# Stepwise changes to a minibinder against a DUF306 protein

The target is a DUF306 domain-containing protein from Gammaproteobacteria.

Target sequence: MTHKRHYFWLAATIGLLASAYLNAQGEDSSPLENTSWQLVEIKSSSGAVQRPGNPENYLLRFRLNGRAQITADCNEAGATWDHEGNSLRLTELVTTRKLCVAPSLFNFFIMHLQNTRQVELGTERLTLSAENRMAELIFEPYVFTPSF

Starting binder: DEEEREEREELLEELFELLFLLNRVYEKFQEKAENVSPEERKKLEKEWDKVSPIFYDRFNEIRKKLRELGGDPDDSPFIYRYEDE

Folding the sequences together gives this model.
């Protein structure tokens, strides 16, 4: 008499646990991870549009482990990003608040980032929207240009 | 709940109105800081550091009320950092 029945139950149990573990790891991945974006415009619900003179001064970078790196004119900020489906939140936002040289979108950029609730990821465009669509942040991909 | 939804909408409107006011105050500081001595600019930066927390504290107060009304667990307070901190 062999104990092959015992191996059958153990193998089935291990297989089920491994599948659950692998699925959980896959769910942590986001297409935003390791992407970088520069601001093209801020559009309010009233139809007003604000455009940065230099988009490279207004960056949103989605780092590993839910870290966001933010450049806001002469200021730097960090946050935690959380993305599920069409939902995006930037929480625990911490920023410097230096007095930048005019003109500056610093205050608008930071406040709208903090109020973001929805995201639309396109091929060449990222759109962040506030709850009730009071404002939209429109980005294009940020292309890092190495300095020589 | 319709009553809660209306109260949330009022708070969100207040939040955005406060943002526009903050930006107007910020722009006034920027105008004053243009073409001034380094000493006068440093004075203006210190005054800005005294004024700006008033706005950010009010933002955090409004966001706390929104969290209580909507039960939104992701509405963390706005946290800010000085270079000297």
């Amino acid at each position: 008499m062999t104990h092959k029945r015992h191996y059958f139950w153990l193998a089935a149990t291990i297989g089920l646990l491994a599948s659950a573990y692998l699925n959980a790891q896959g769910e942590d991945s986001s297409p935003l991870e390791n992407t970088s974006w520069q601001l093209v415009e801020i559009k309010s619900s009233s139809g007003a549009v604000q455009r940065p003179g230099n988009p490279e001064n207004y960056l949103l970078r989605f780092r590993l482990n839910g870290r966001a790196q933010i450049t806001a004119d002469c200021n730097e900020a960090g946050a935690t990003w959380d993305h599920e489906g069409n939902s995006l939140r930037l929480t625990e936002l911490v920023t410097t608040r230096k007095l930048c040289v005019a003109p500056s979108l610093f205050n608008f950029f930071i406040m709208h980032l903090q109020n973001t609730r929805q995201v639309e990821l396109g091929t060449e465009r990222l759109t962040l929207s506030a709850e009730n669509r009071m404002a939209e942040l429109i980005f294009e991909p940020y292309v890092f240009t190495p300095s020589f | 709940d319709e009553e809660e939804r209306e109260e949330r909408e009022e708070l969100l409107e207040e939040l955005f109105e406060l943002l526009f006011l903050l930006n107007r105050v910020y722009e006034k500081f920027q105008e004053k800081a243009e073409n001034v001595s380094p000493e006068e600019r440093k004075k203006l930066e210190k005054e800005w550091d005294k004024v700006s927390p008033i706005f950010y504290d009010r933002f955090n107060e409004i966001r706390k009320k929104l969290r209580e009304l909507g039960g939104d667990p992701d509405d963390s307070p706005f946290i800010y950092r000085y270079e000297d901190e």

All structures and effects on binding described here are computed estimates, not measurements.

## Trial 1: L15Q

L15Q, in the binder's first helix, is predicted to destabilize the complex relative to the starting design, which remains the template. Leu15 only grazes target Asn115, yet with glutamine the binder has no reliably modelled position. So light a contact does not explain the loss.

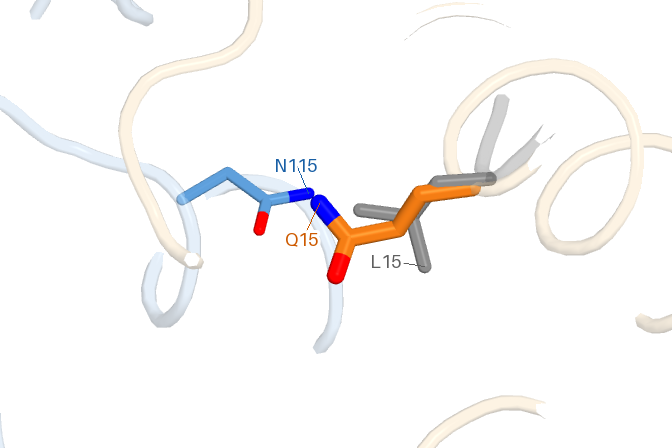
L15Q overlaid on the template's pose near target Asn115, with the old side chain gray, the new one orange and target residues blue. Here and below, any dashes link polar atoms that lie close in one sampled model; only those that persist from model to model count as bonds in the text.

## Trial 2: F78Y

F78Y, in the binder's C-terminal loop, ranks lower and is dropped. Phe78 rests against target Leu93, Thr95, Ile110, Met111 and Gln114, whereas the tyrosine variant's placement is uncertain. This largely nonpolar patch may lack room or a partner for the added hydroxyl.

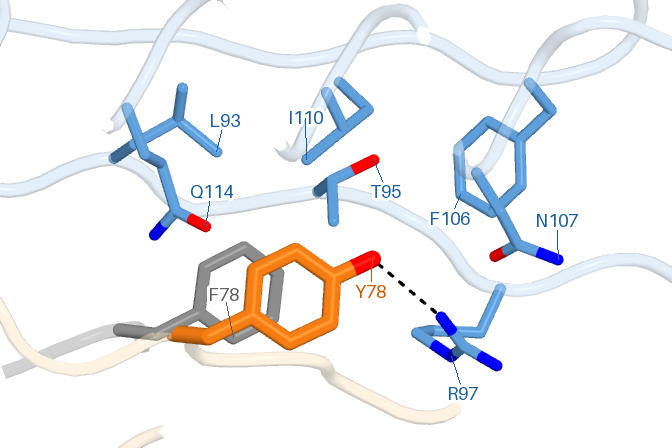
F78Y among target residues including Leu93, Thr95, Ile110 and Gln114.

## Trial 3: E13Q

E13Q, in helix 1, is predicted to stabilize the complex greatly, and this variant becomes the template. Glu13 has no consistent target contact, while Gln13 brushes target Met134. Elsewhere, binder Ile79 gains a backbone-to-backbone hydrogen bond with target Thr95, and binder Glu45 leaves target Leu99. Removing a charge from a very acidic helix may help, but the local contacts hardly account for so large a gain.

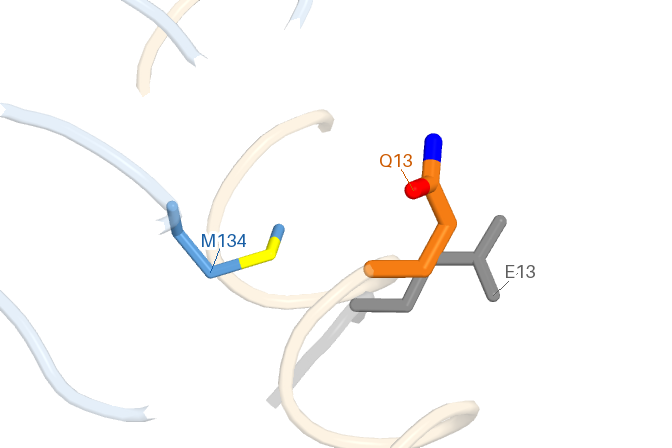
E13Q beside target Met134.

## Trial 4: R41L

In helix 2, R41L is computed to be highly unfavorable and is not kept. Arg41 hydrogen-bonds to the backbone of target Leu99, whereas leucine can only lean against that residue. New packing by binder Leu12 and Glu45 apparently cannot make up for the missing bond.

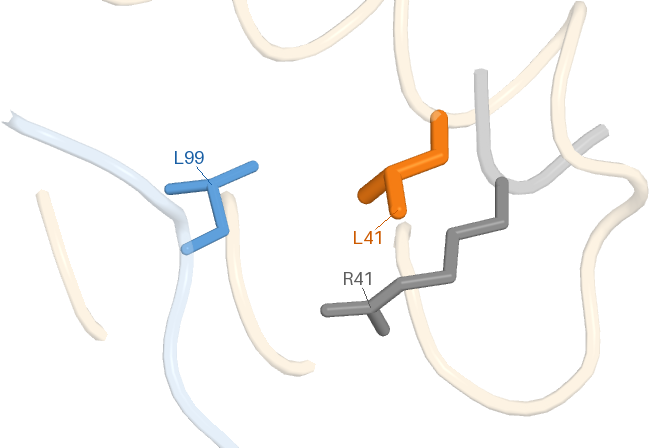
R41L beside target Leu99.

## Trial 5: L22M/Y26H

The helix 1 pair L22M/Y26H ranks far lower, so the template stands. Met22 lies against target Asn107 as leucine does. Tyr26 covers target Leu99 and hydrogen-bonds to the backbone of Lys98 and Cys100, while the shorter histidine bonds to Asn107 instead. Binder Gln30 and Ser52 also lose hydrogen bonds to the target. Losing the tyrosine is the likelier cause, though neither change is tested alone.

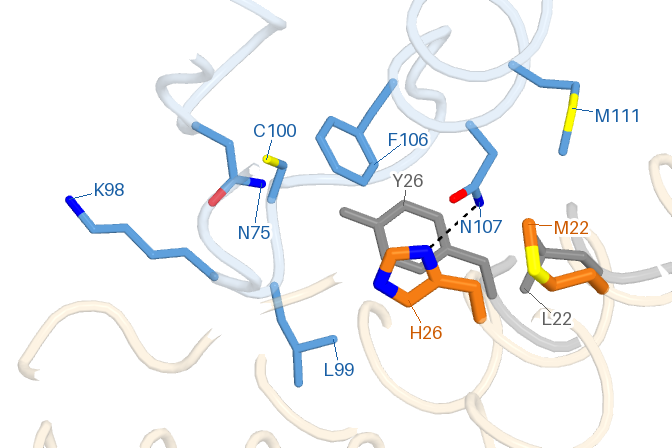
L22M/Y26H with target residues including Lys98, Leu99, Cys100 and Asn107.

## Trial 6: A33R

With A33R in helix 1, the modelled interaction gets much weaker, and the change is discarded. Ala33 scarcely reaches target Leu99. Arginine presses against it, as binder Trp48 now does, but binder Gln30 loses its packing there and Arg41 its hydrogen bond. The long cationic side chain may crowd its neighbors and repel Arg41.

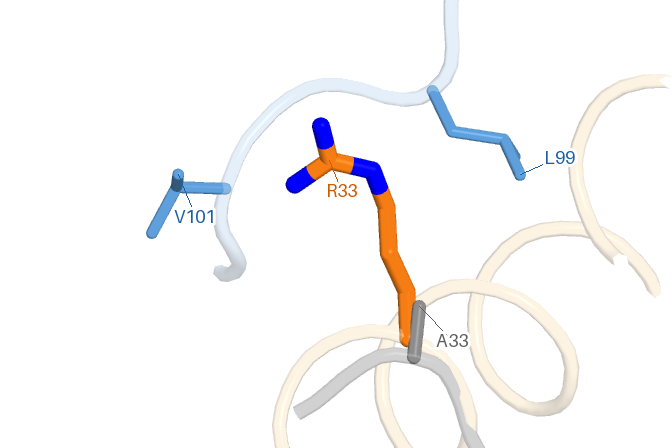
A33R near target Leu99 and Val101.

## Trial 7: Q30W/N60S

Q30W/N60S, one change in each helix, is predicted to be strongly deleterious and is set aside. Gln30 touches target Leu99 and Ala102 and hydrogen-bonds to the Cys100 backbone, while binder Asn60 has no lasting target contact. The variant finds no convincing binding mode. A bulky indole probably cannot reproduce the glutamine's bond, but the serine may share the blame.

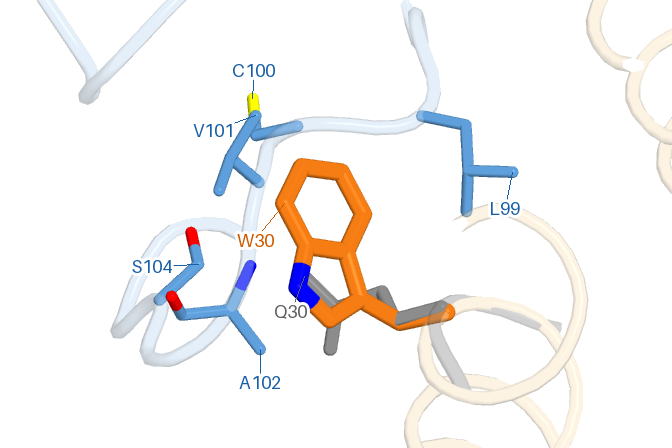
Q30W overlaid on the template's pose, with target Leu99 through Ala102 and Ser104.

## Trial 8: N23F

N23F, in helix 1, ranks far below the template and is rejected. Asn23 sits against target Phe108, whereas phenylalanine meets target Asn107 and Met111. Binder Leu19 loses contact with Asn107, and the salt bridge from binder Asp49 to target Arg97 disappears. The ring seems to gain its contacts by disturbing the fit elsewhere.

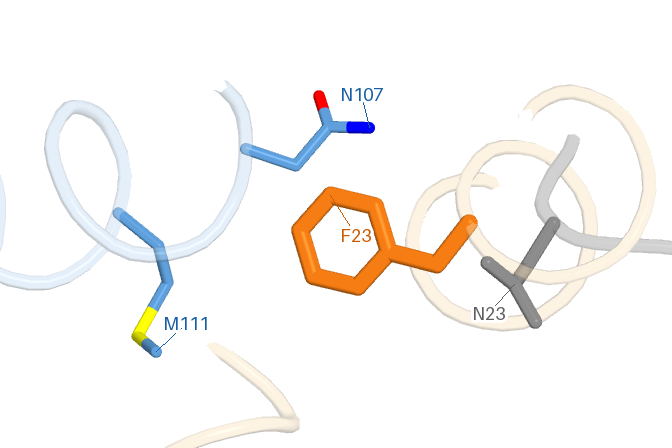
N23F near target Asn107 and Met111, with the old binder overlaid on the new pose.

## Trial 9: N60D

N60D, in helix 2, is predicted to destabilize the complex severely, leaving the template unchanged. Although Asn60 makes no regular contact with the target, the aspartate variant cannot be placed with confidence. Extra negative charge may be costly here, but the contacts offer no explanation.

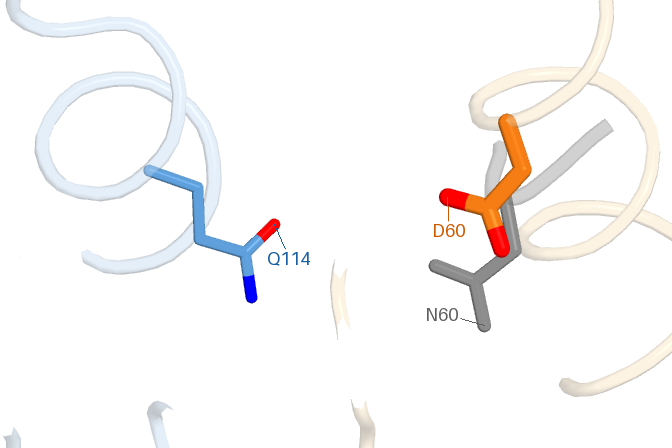
N60D with target Gln114.

## Trial 10: P53D/F78V

P53D/F78V, in helix 2 and the C-terminal loop, is computed to be favorable, and both changes join the template. Pro53 merely rests against target Arg97, while Asp53 forms a salt bridge with it. Removing proline may also steady the helix. Val78 keeps only target Gln114 among the phenylalanine's partners. Binder Glu45 and Trp48 gain contacts with target Leu99, as binder Gln30 loses its own. The salt bridge is a plausible source of the gain, but the two effects cannot be separated.

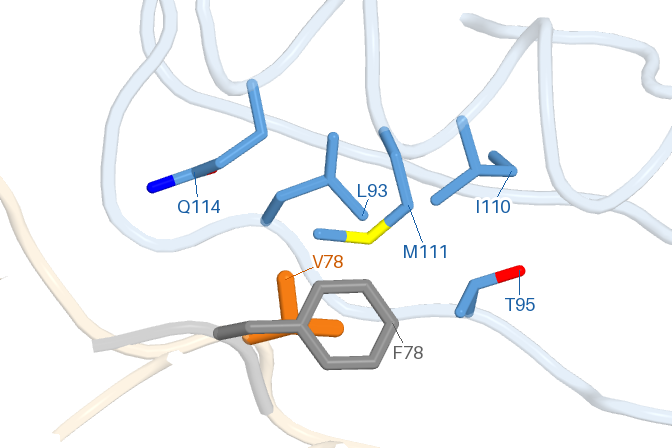
F78V with target Leu93, Thr95, Ile110, Met111 and Gln114.

## Trial 11: E45L

E45L, in helix 2, makes the modelled interaction much weaker and is dropped. Both side chains touch target Leu99, but leucine cannot make the backbone hydrogen bond modelled for Glu45. The binder shifts, its Trp48 leaving Leu99 and its Asn23 and Tyr26 losing contacts with target Asn107. A polar side chain here may help hold the binder's orientation.

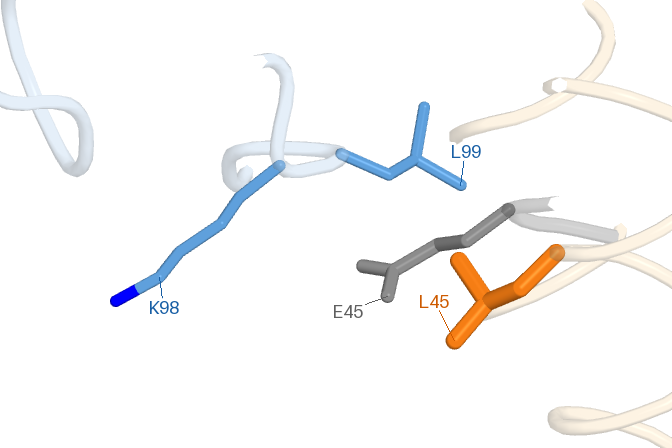
E45L beside target Lys98 and Leu99.

## Trial 12: Y80L

The loop change Y80L is predicted to be neutral and is not adopted. Leucine lies against target Arg97 as tyrosine does, suggesting that this contact needs no aromatic ring. Binder Leu12 gains packing with target Met134, while binder Glu45 loses its hydrogen bond.

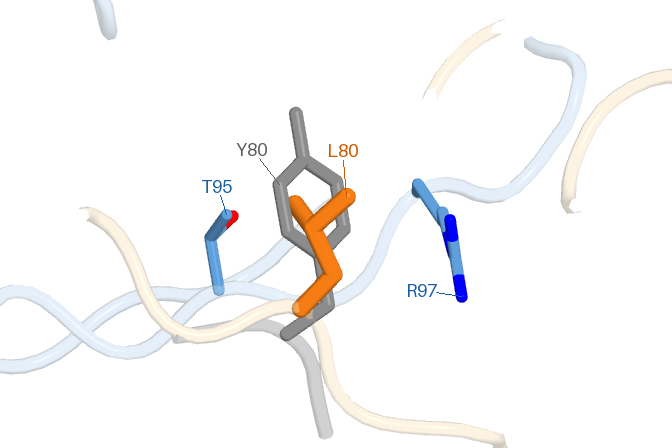
Y80L near target Thr95 and Arg97.

## Trial 13: W48V

W48V, in helix 2, is computed to be very unfavorable, so tryptophan stays. Trp48 hydrogen-bonds to the backbone of target Arg97 and packs against Leu99. Valine has no side-chain donor and hardly reaches Leu99, and binder Asn23 and Ser52 also lose hydrogen bonds. The indole's combination of size and a polar NH probably matters.

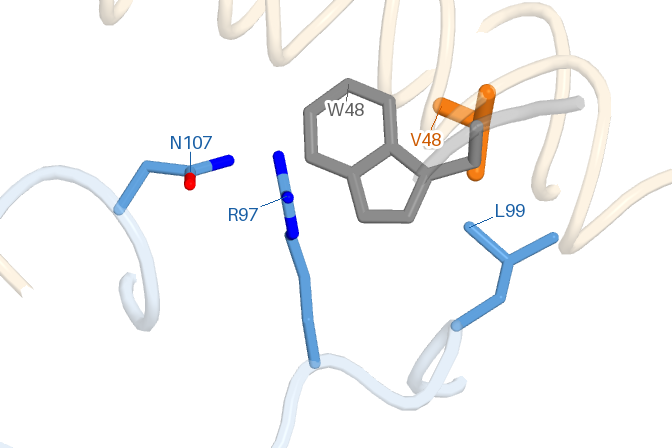
W48V with target Arg97, Leu99 and Asn107.

## Trial 14: E83R

Reversing a charge near the binder's C-terminus with E83R ranks about level with the template, which is retained. Glu83 only skims target Thr96 in this template, and arginine finds no steady partner. The position appears to contribute little.

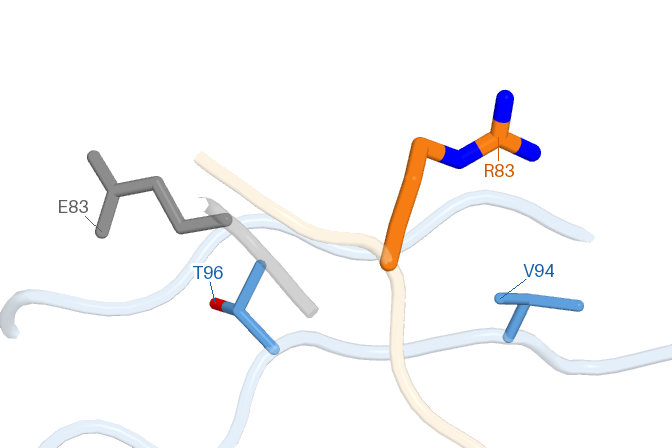
E83R near target Val94 and Thr96, with the old binder overlaid on the new pose.

## Trial 15: L19V

L19V, in helix 1, is predicted to be beneficial and is carried forward. Valine keeps leucine's contacts with target Phe108 and Met111 but gives up Asn107, against which binder Asn23 now packs. Binder Phe16 also reaches target Asn115 and Ala130. The shorter nonpolar side chain may let the helix settle more snugly.

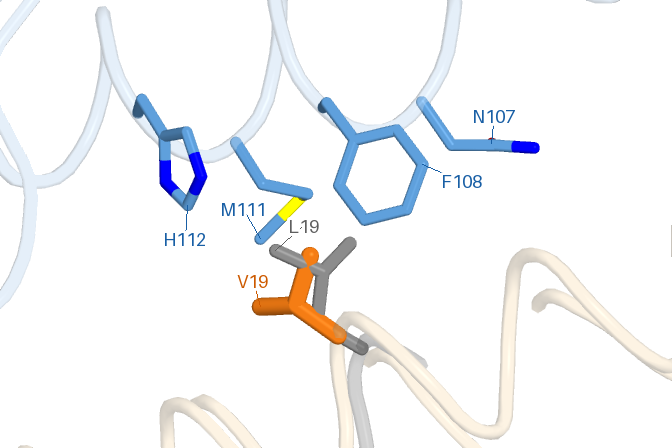
L19V with target Asn107, Phe108, Met111 and His112.

## Trial 16: E9A

E9A, early in helix 1, ranks far lower and is discarded. Glu9 has only a glancing contact with target Asn132, yet the alanine variant has no dependable placement. That contact is too slight to explain the drop.

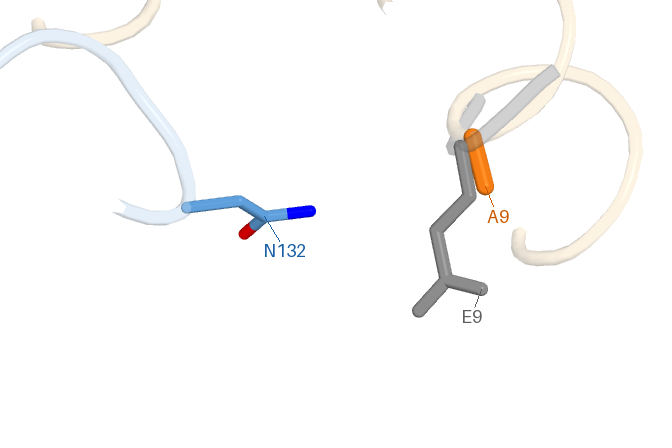
E9A overlaid on the template's pose near target Asn132.

## Trial 17: L12F/S76D

With L12F/S76D, in helix 1 and the C-terminal loop, the modelled interaction gets weaker, and neither change is kept. Leu12 contacts target Glu131 and Asn132, and phenylalanine trades Asn132 for Met134. Binder Phe16 and Asn23 lose packing with target Ala135 and Asn107, respectively. Asp76, like serine, only grazes the target, though now also at Glu92. Either the ring's bulk or repulsion between the acids could be responsible.

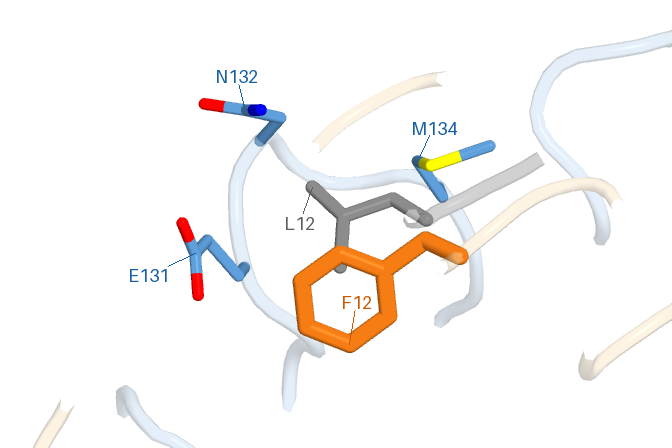
L12F with target Glu131, Asn132 and Met134.

## The resulting design

The best design carries E13Q/L19V/P53D/F78V. It ranks far higher than the start, and its interface is predicted with confidence.

Final binder: DEEEREEREELLQELFELVFLLNRVYEKFQEKAENVSPEERKKLEKEWDKVSDIFYDRFNEIRKKLRELGGDPDDSPVIYRYEDE

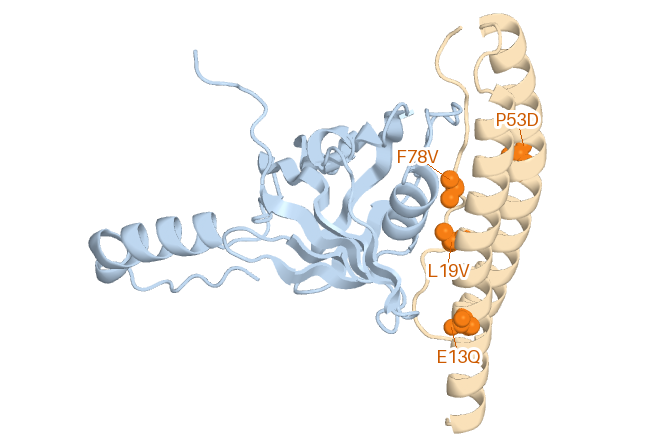
The final complex, with the target pale blue, the binder pale orange and the changed side chains as orange spheres.

## What this target wants from a binder

The predictions favor a binder that combines packing with hydrogen bonds along the target loop from Arg97 to Cys100. Binder Tyr26, Gln30, Arg41 and Glu45 bond to its backbone, while the aromatic Phe29 and Trp48 cover target Leu99. Target Arg97 is met by the binder's acidic Asp49 and Asp53 and the hydroxyl of Ser52. Nearby, binder Ile79 and Arg81 pair backbone to backbone with target Leu93 and Thr95.

Along the target helix bearing Asn107, Phe108, Met111 and His112, the favored binder has large rings at Phe16 and Phe20, a compact nonpolar Val19 and a small polar Asn23. At the binder's margins, the predictions prefer Gln13 and keeping Glu9, Leu15 and Asn60, for reasons the contacts leave unclear. Positions 80 and 83 tolerate the changes tried.

On the binder, the predictions disfavor aliphatic replacements for the hydrogen-bonding side chains at 41, 45 and 48, added bulk at 23 or 33, and tyrosine at 78, where valine is accepted alongside Asp53.